The target was the RNA polymerase Rpb5 N-terminal domain-containing protein from Mesangiospermae.

Target sequence: MVLPEDEITRLFRVRKTVMQMLKDRNYLVGDFEINMTREQFRNKYGESMKREDLTISKAKRNDSSDQIYVFFPEEPKVGVKAMKSYTNRMKSENVVRAMLVVQQNLTPFARTCISEISSKFHLEVFQVNVVII

Starting minibinder sequence: SLRKAKEEMAKMFLKNVAGDDEDYDEEDFEFDDDDDNIIDDILIKHIMRIFKNNPKYHKLYIKALKLLKAQ

Co-folded model of the target and the binder:
């Protein structure tokens, strides 16, 4: 399914903002990832790009074992099933930190999960309108 | 089985505590067959805490304890 051009532009801007945030937090982010043009982005991910294809993995500049994932859930309202999928992937890759870029909201139990697992997994939630400045 | 006990506890919660609250997603209560899922454990503990901490739900708490103990 081909995405509308305005949705592609929105995803491009969100991804660019996330990359700058990661660089500001001392993750190793190349200049090309920040300076990527909209057309380069569109060509890389295609017109039928899925949010899951946008997943970012970056390591800290001073510690290659200190990684973060950035997930882009497909569901507008993120539930426990998505949370299980992300935490299983994080566990298998020994990554303890992630950002969830959510379209709308989380279910009450998904919010509870984030709060209760904070001793093992550090999950941050960012709504699209908060990430785009 | 433990999974069936967890599912019954979730049904009790959805019926008696969540009620008509559309923010709750029934899909959130799909538990794994194995018993080593940290997310499932968190959800069950959270439900038990709610039943335990409100005297209105005391009968649900006792029933849930019996379900878990039978496993």
């Amino acid at each position: 399914m081909v995405l509308p051009e305005d949705e592609i532009t929105r995803l491009f801007r969100v991804r660019k903002t996330v990359m700058q945030m990661l660089k500001d937090r001392n993750y190793l982010v190349g200049d090309f990832e920040i300076n990527m043009t909209r057309e380069q982005f569109r060509n890389k991910y295609g017109e039928s790009m899925k949010r899951e294809d946008l997943t970012i993995s970056k390591a800290k500049r001073n510690d290659s074992s200190d990684q973060i994932y950035v997930f882009f859930p497909e569901e507008p309202k993120v539930g426990v099933k998505a949370m299980k999928s992300y935490t299983n992937r994080m566990k298998s890759e020994n990554v303890v930190r992630a950002m969830l870029v959510v379209q709308q909201n989380l279910t009450p139990f998904a919010r509870t999960c984030i709060s209760e697992i904070s001793s093992k997994f550090h999950l941050e939630v960012f709504q699209v309108n908060v990430v785009i400045i | 089985s433990l999974r069936k006990a967890k599912e019954e506890m979730a049904k009790m919660f959805l019926k008696n505590v969540a009620g008509d609250d559309e923010d709750y997603d029934e899909e959130d209560f799909e538990f794994d067959d194995d018993d080593d899922n940290i997310i499932d454990d968190i959800l069950i503990k959270h439900i038990m805490r709610i039943f335990k901490n409100n005297p209105k739900y005391h009968k649900l708490y006792i029933k849930a304890l019996k379900l878990l103990k039978a496993q």

All structures and binding effects described here came from computation rather than measurement.

## Design 1

E27D+I39K was predicted to harm binding relative to the starting sequence, which remained the working design. Binder loop residue E27 had no steady partner, whereas I39, in helix 2, had rested against target K84. The variant could not be placed reliably, possibly because the new lysine was repelled by K84.

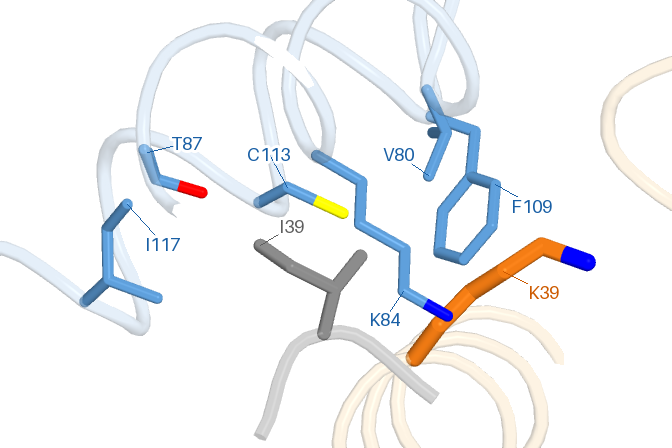
I39K with target V80, K84 and I117, showing the old side chain in gray, the new one in orange and target residues in blue. In every panel, a dashed line is a polar contact in that particular model; only those that persist from model to model count as bonds in the text.

## Design 2

With D23W+D28H introduced, binding was expected to weaken greatly. In the binder loop, D23 had formed a salt bridge and a backbone hydrogen bond with target K77, while D28 had hydrogen-bonded to target T107 and the V80 backbone. No dependable pose emerged, suggesting that bulky rings could not replace one or both of these small acidic anchors.

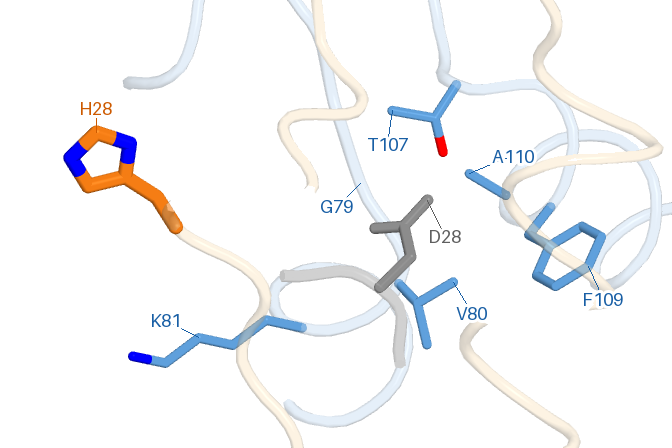
D28H, laid onto the earlier design's pose, with target V80, T107 and F109.

## Design 3

Carrying D28E+I39M, the binder was impaired in predicted binding relative to the working design. E28 kept the hydrogen bonds to target V80 and T107, and M39 reached beyond target K84 to M83, T87, C113 and I117. However, binder D23 lost its backbone hydrogen bond to target K77, and binder I42 left target I117. The longer side chains may have gained contacts at the expense of others.

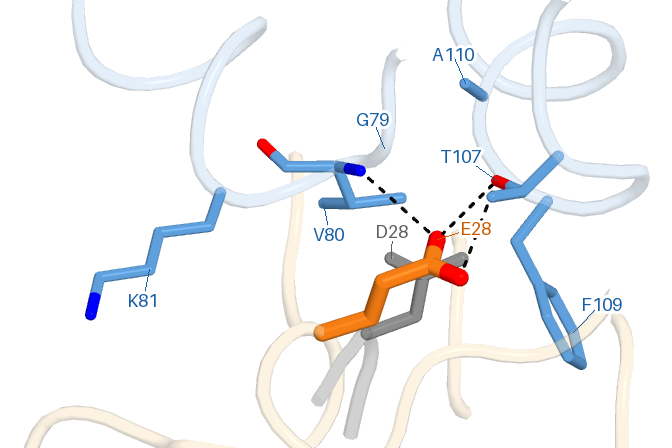
D28E with target G79, V80 and T107.

## Design 4

The binder bearing F31V+I39L was predicted to bind better than the working design and replaced it. Binder loop position 31 only grazed target K84 with either residue. Where I39 had packed against K84 alone, L39 also met target V80, M83, C113 and I117, and binder N37 gained a hydrogen bond to the K84 backbone. Leucine plausibly fitted this largely hydrophobic patch better, although its effect was not isolated.

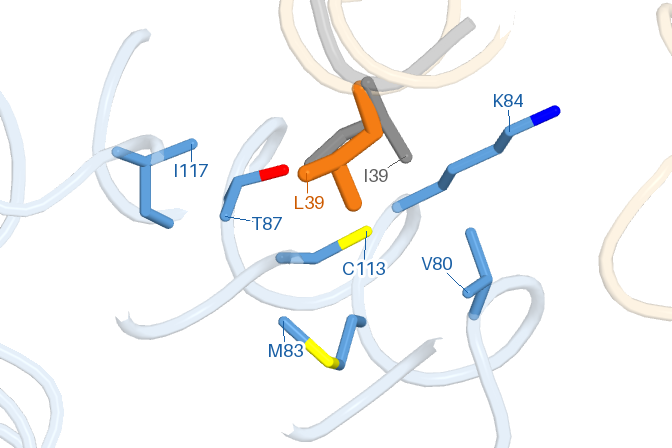
I39L with target V80, M83, K84, C113 and I117.

## Design 5

For computed binding, F29N+I42V was very harmful. Binder loop residue F29 had lain against target F109, and I42, in helix 2, against target E116 and I117. The variant had no trustworthy bound arrangement. Both substitutions removed nonpolar surface, so poorer packing at either site could have been responsible.

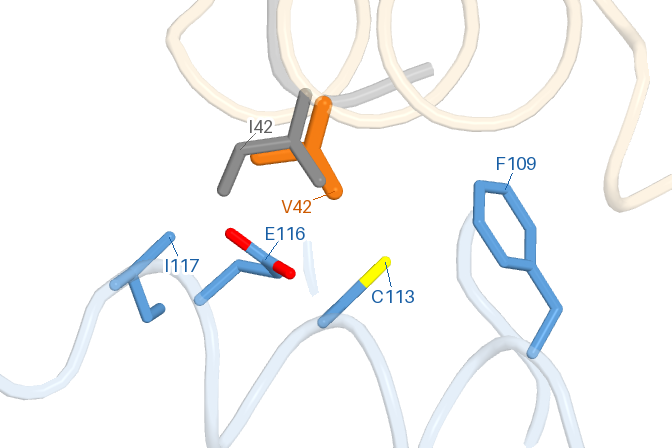
I42V with target C113, E116 and I117.

## Design 6

When D40Q+H46M was introduced into helix 2, modelled binding weakened. Binder D40 had formed a salt bridge with target K84, which the neutral Q40 merely brushed, while M46 touched target F109 as histidine had. Binder D32 gained a salt bridge to K84, but binder N37 lost its hydrogen bond to that residue's backbone. Removing the charge at position 40 was a plausible, unisolated cause.

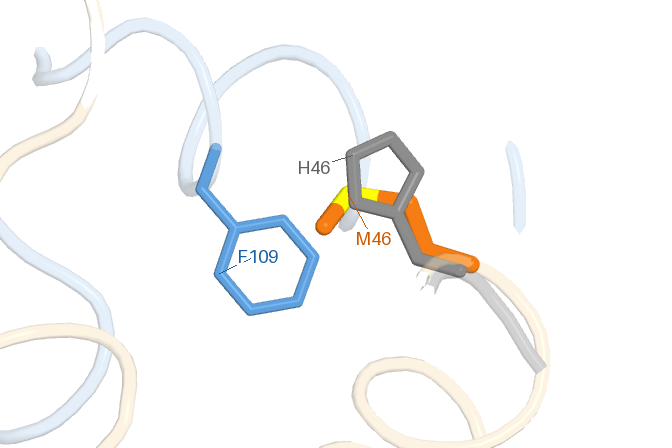
H46M with target F109.

## Design 7

Carrying D25Q+L39E, the binder was severely impaired in predicted binding. Binder loop residue D25 had touched target T107, and L39 had occupied the patch around target M83, C113 and I117. No reliable complex was obtained. Burying a carboxylate there would probably be costly, consistent with the result for lysine in design 1, though both designs included a second substitution.

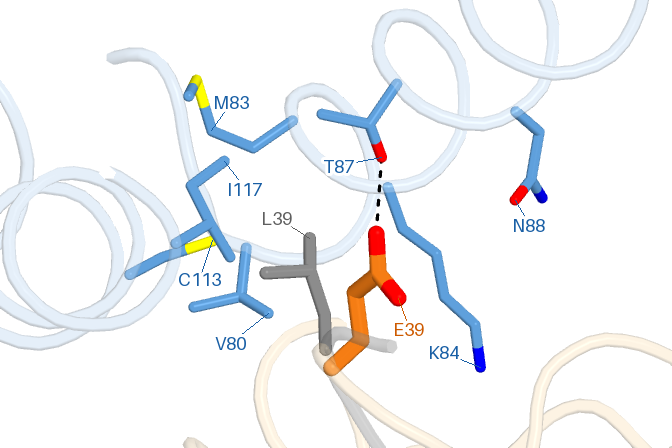
L39E with target M83, K84, C113 and I117.

## Design 8

The binder bearing L43V was predicted to bind far better than the working design and took its place. In helix 2, L43 had contacted target F109, whereas V43 contacted both F109 and V80. Binder F13 returned to F109 and binder D23 regained its salt bridge and backbone hydrogen bond with target K77, although binder N37 lost hydrogen bonds to target K84 and T87. The shorter side chain may have let the helices and loop settle more favorably against the target.

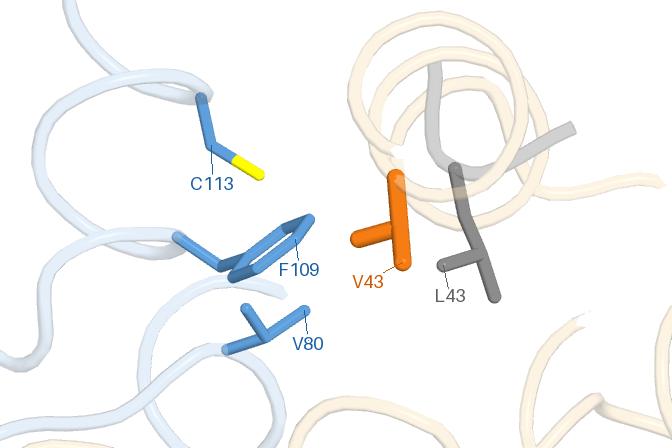
L43V with target V80, F109 and C113.

## Design 9

R3Y+V31F was beneficial for predicted binding, and both substitutions entered the working design. Binder position 3, in helix 1, had no lasting target contact before or after. The restored F31 only skimmed target K84, while V31 had by then lacked a steady partner. These contacts did not explain the gain.

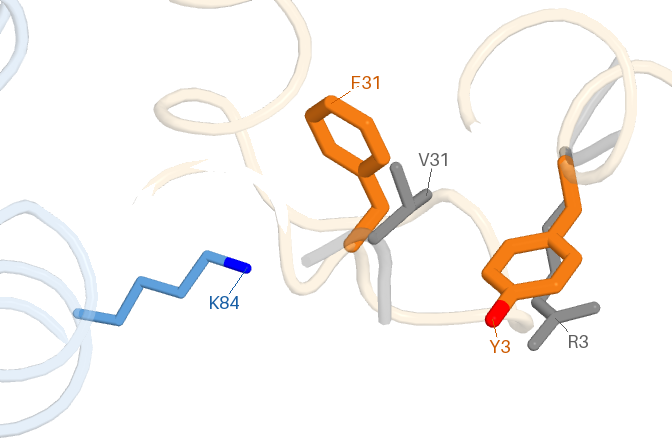
V31F and R3Y with target K84.

## Design 10

With D28E+D40Q introduced, binding was expected to weaken sharply. E28 retained the hydrogen bonds to target V80 and T107, but Q40 lost the salt bridge to target K84. The binder shifted, and its E22, E30 and H46 lost hydrogen bonds to target K77, K84 and T112, respectively. Each substitution had already appeared in an unfavorable pair, suggesting that length mattered at position 28, charge at position 40, or both.

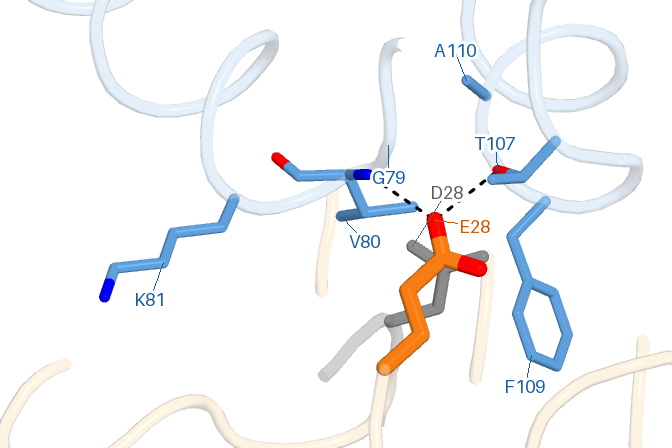
D28E with target G79, V80, T107 and F109.

## Design 11

Carrying E27I+E30Y in its loop, the binder was impaired in computed binding. E27 had scarcely reached target K81, whereas I27 lay against target F109. Y30 packed against target V80 and K84, replacing glutamate's salt bridge to K81 and backbone hydrogen bond to K84. Binder D28 also lost its hydrogen bond to V80, which binder E26 took up, so loop rearrangement may have outweighed the added packing.

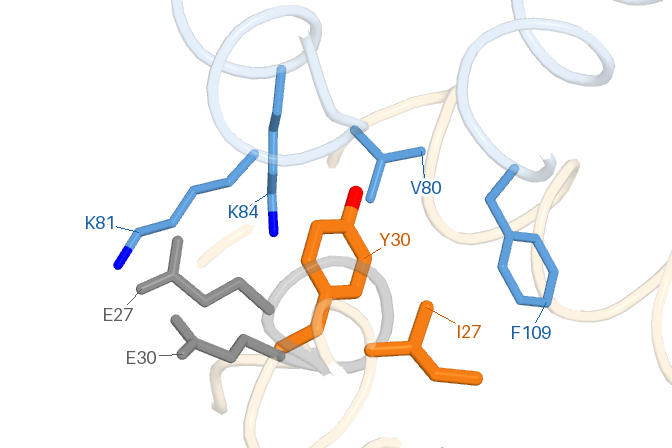
E30Y and E27I with target V80, K81, K84 and F109.

## Design 12

The binder bearing F13I+I38W was predicted to bind less well than the working design. In helix 1, I13 preserved the contact with target F109. In helix 2, W38 extended from isoleucine's partner, target K120, to I117 and F121. Meanwhile, binder E22 lost its hydrogen bond to target K77, and binder D23 and Y24 left target P108, perhaps costing more than the larger ring supplied.

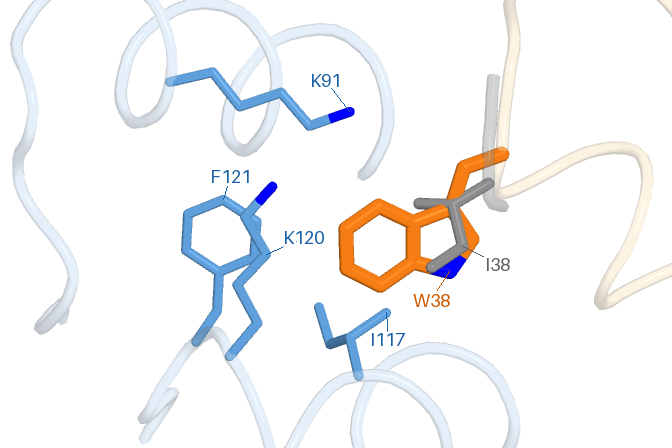
I38W with target I117, K120 and F121.

## Design 13

For modelled binding, E30M was essentially inconsequential, and it was not carried forward. Methionine gave up the salt bridge to target K81 but kept the backbone hydrogen bond to target K84. The charge at this binder loop position therefore appeared dispensable, making its loss an unlikely sole explanation for design 11.

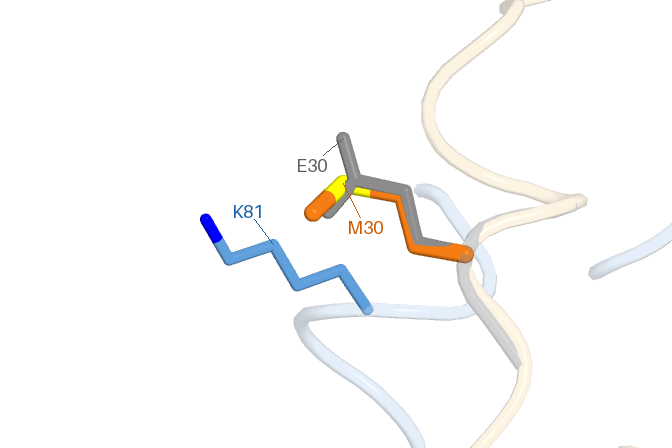
E30M with target K81.

## Design 14

When Y24D+I42F was introduced, predicted binding weakened greatly. Binder loop residue Y24 had covered target P108 and F109, and I42, in helix 2, had fitted against target T112, C113 and E116. The variant's position on the target was uncertain. Aspartate may have forfeited the ring packing, and phenylalanine may have crowded the target helix.

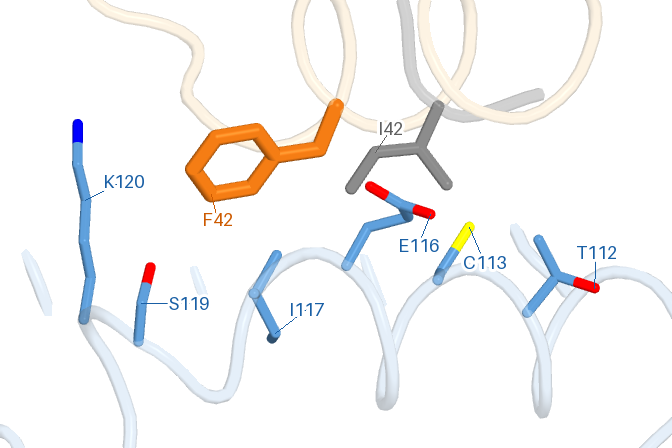
I42F with target T112, C113, E116 and I117.

## Design 15

Carrying L39Y, the binder was impaired in predicted binding. Tyrosine kept contact with target K84, C113 and I117 and hydrogen-bonded to T87, but no longer reached M83. Binder E30 lost its links to target K81 and K84, and binder N37 also left K84. Like the methionine result, this suggested that the patch suited leucine's shape better than a longer side chain.

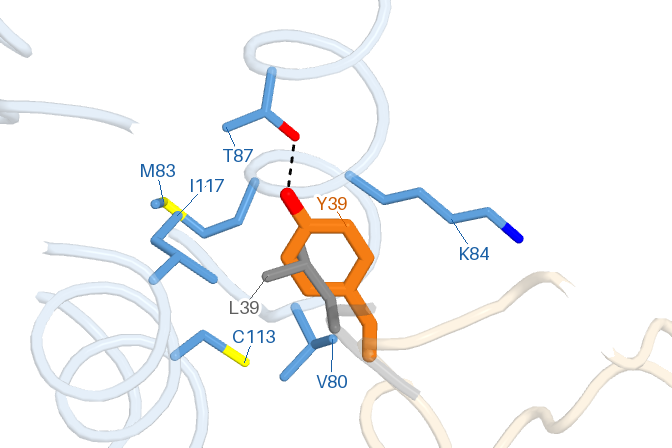
L39Y with target M83, K84, T87, C113 and I117.

## Design 16

The binder bearing Y24L+D40P was expected to bind far worse than the working design. The substitutions removed the loop's aromatic ring from target P108 and F109 and the helix 2 carboxylate from target K84, and no convincing pose was found. Proline, which lacks a backbone amide hydrogen, might also have disturbed the helix.

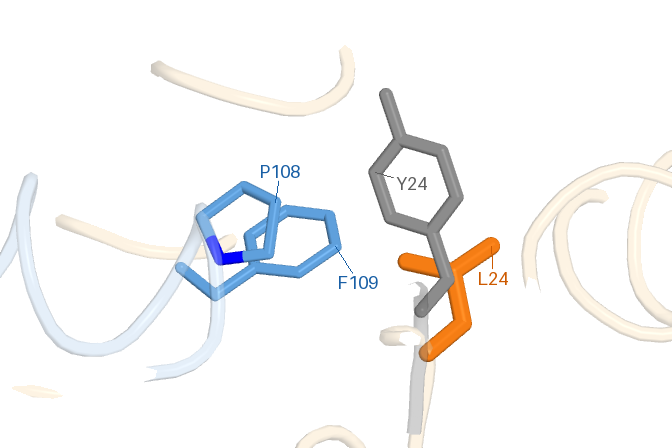
Y24L with target P108 and F109.

## Design 17

F31L was harmful to computed binding and was not retained. Both side chains made only glancing contact with target K84, so direct contacts did not explain the result. Elsewhere, binder F13, E22 and Y24 lost contacts with target F109, K77 and P108, respectively, while binder D25, D35 and N37 gained others. Phenylalanine may have helped shape the loop, which would fit design 9 and imply that design 4 improved despite F31V.

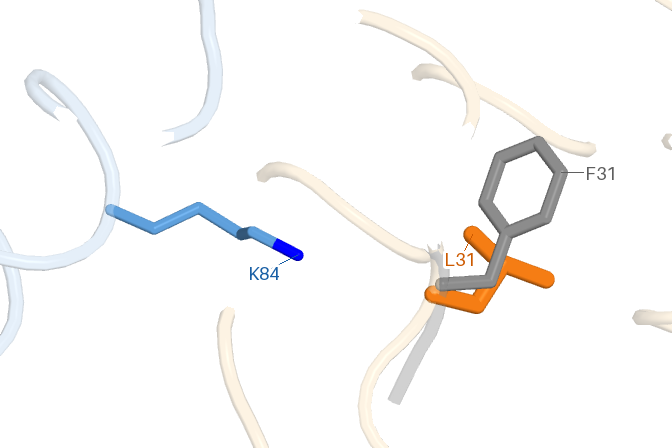
F31L with target K84.

## Overall result

The best sequence was design 9, which differed from the start by R3Y+I39L+L43V, position 31 having reverted to phenylalanine. It was predicted to bind far better than the starting design, with a confidently modelled interface.

Final sequence: SLYKAKEEMAKMFLKNVAGDDEDYDEEDFEFDDDDDNILDDIVIKHIMRIFKNNPKYHKLYIKALKLLKAQ

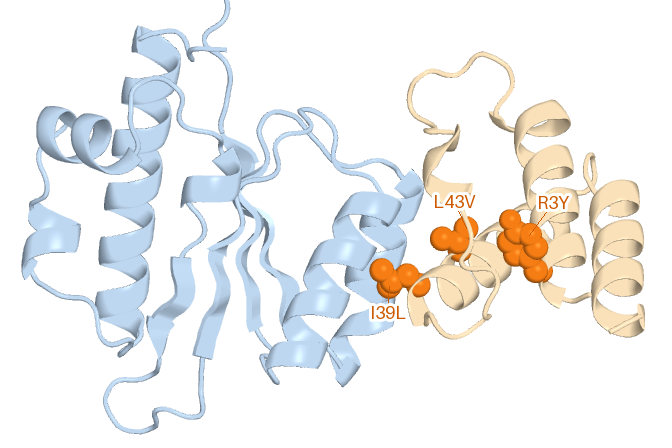
The final complex, with the target in pale blue, the binder in pale orange and the side chains changed by R3Y+I39L+L43V as orange spheres.

The predictions favored moderately sized aliphatic side chains on binder helix 2: leucine at 39 against target M83, K84, C113 and I117, valine at 43 against target V80 and F109, and isoleucine at 42 against target T112, C113 and E116. Single substitutions supported the preferences at 39 and 43, whereas 42 was varied only in pairs. Binder F13, Y24, F29, H46 and I47 completed the packing around target F109, and phenylalanine was preferred at binder position 31 despite its minimal contact.

Around this core, the predictions favored keeping binder aspartates at 23 near target K77, at 28 beside target V80 and T107, and at 40 opposite target K84, although that evidence also came from paired substitutions. The charge of binder E30 appeared optional. Designs with a charge or a longer side chain at 39, or without the aromatic rings at 24 or 29, were disfavored, as were several that gained local packing while loosening the binder loop's hold on the target.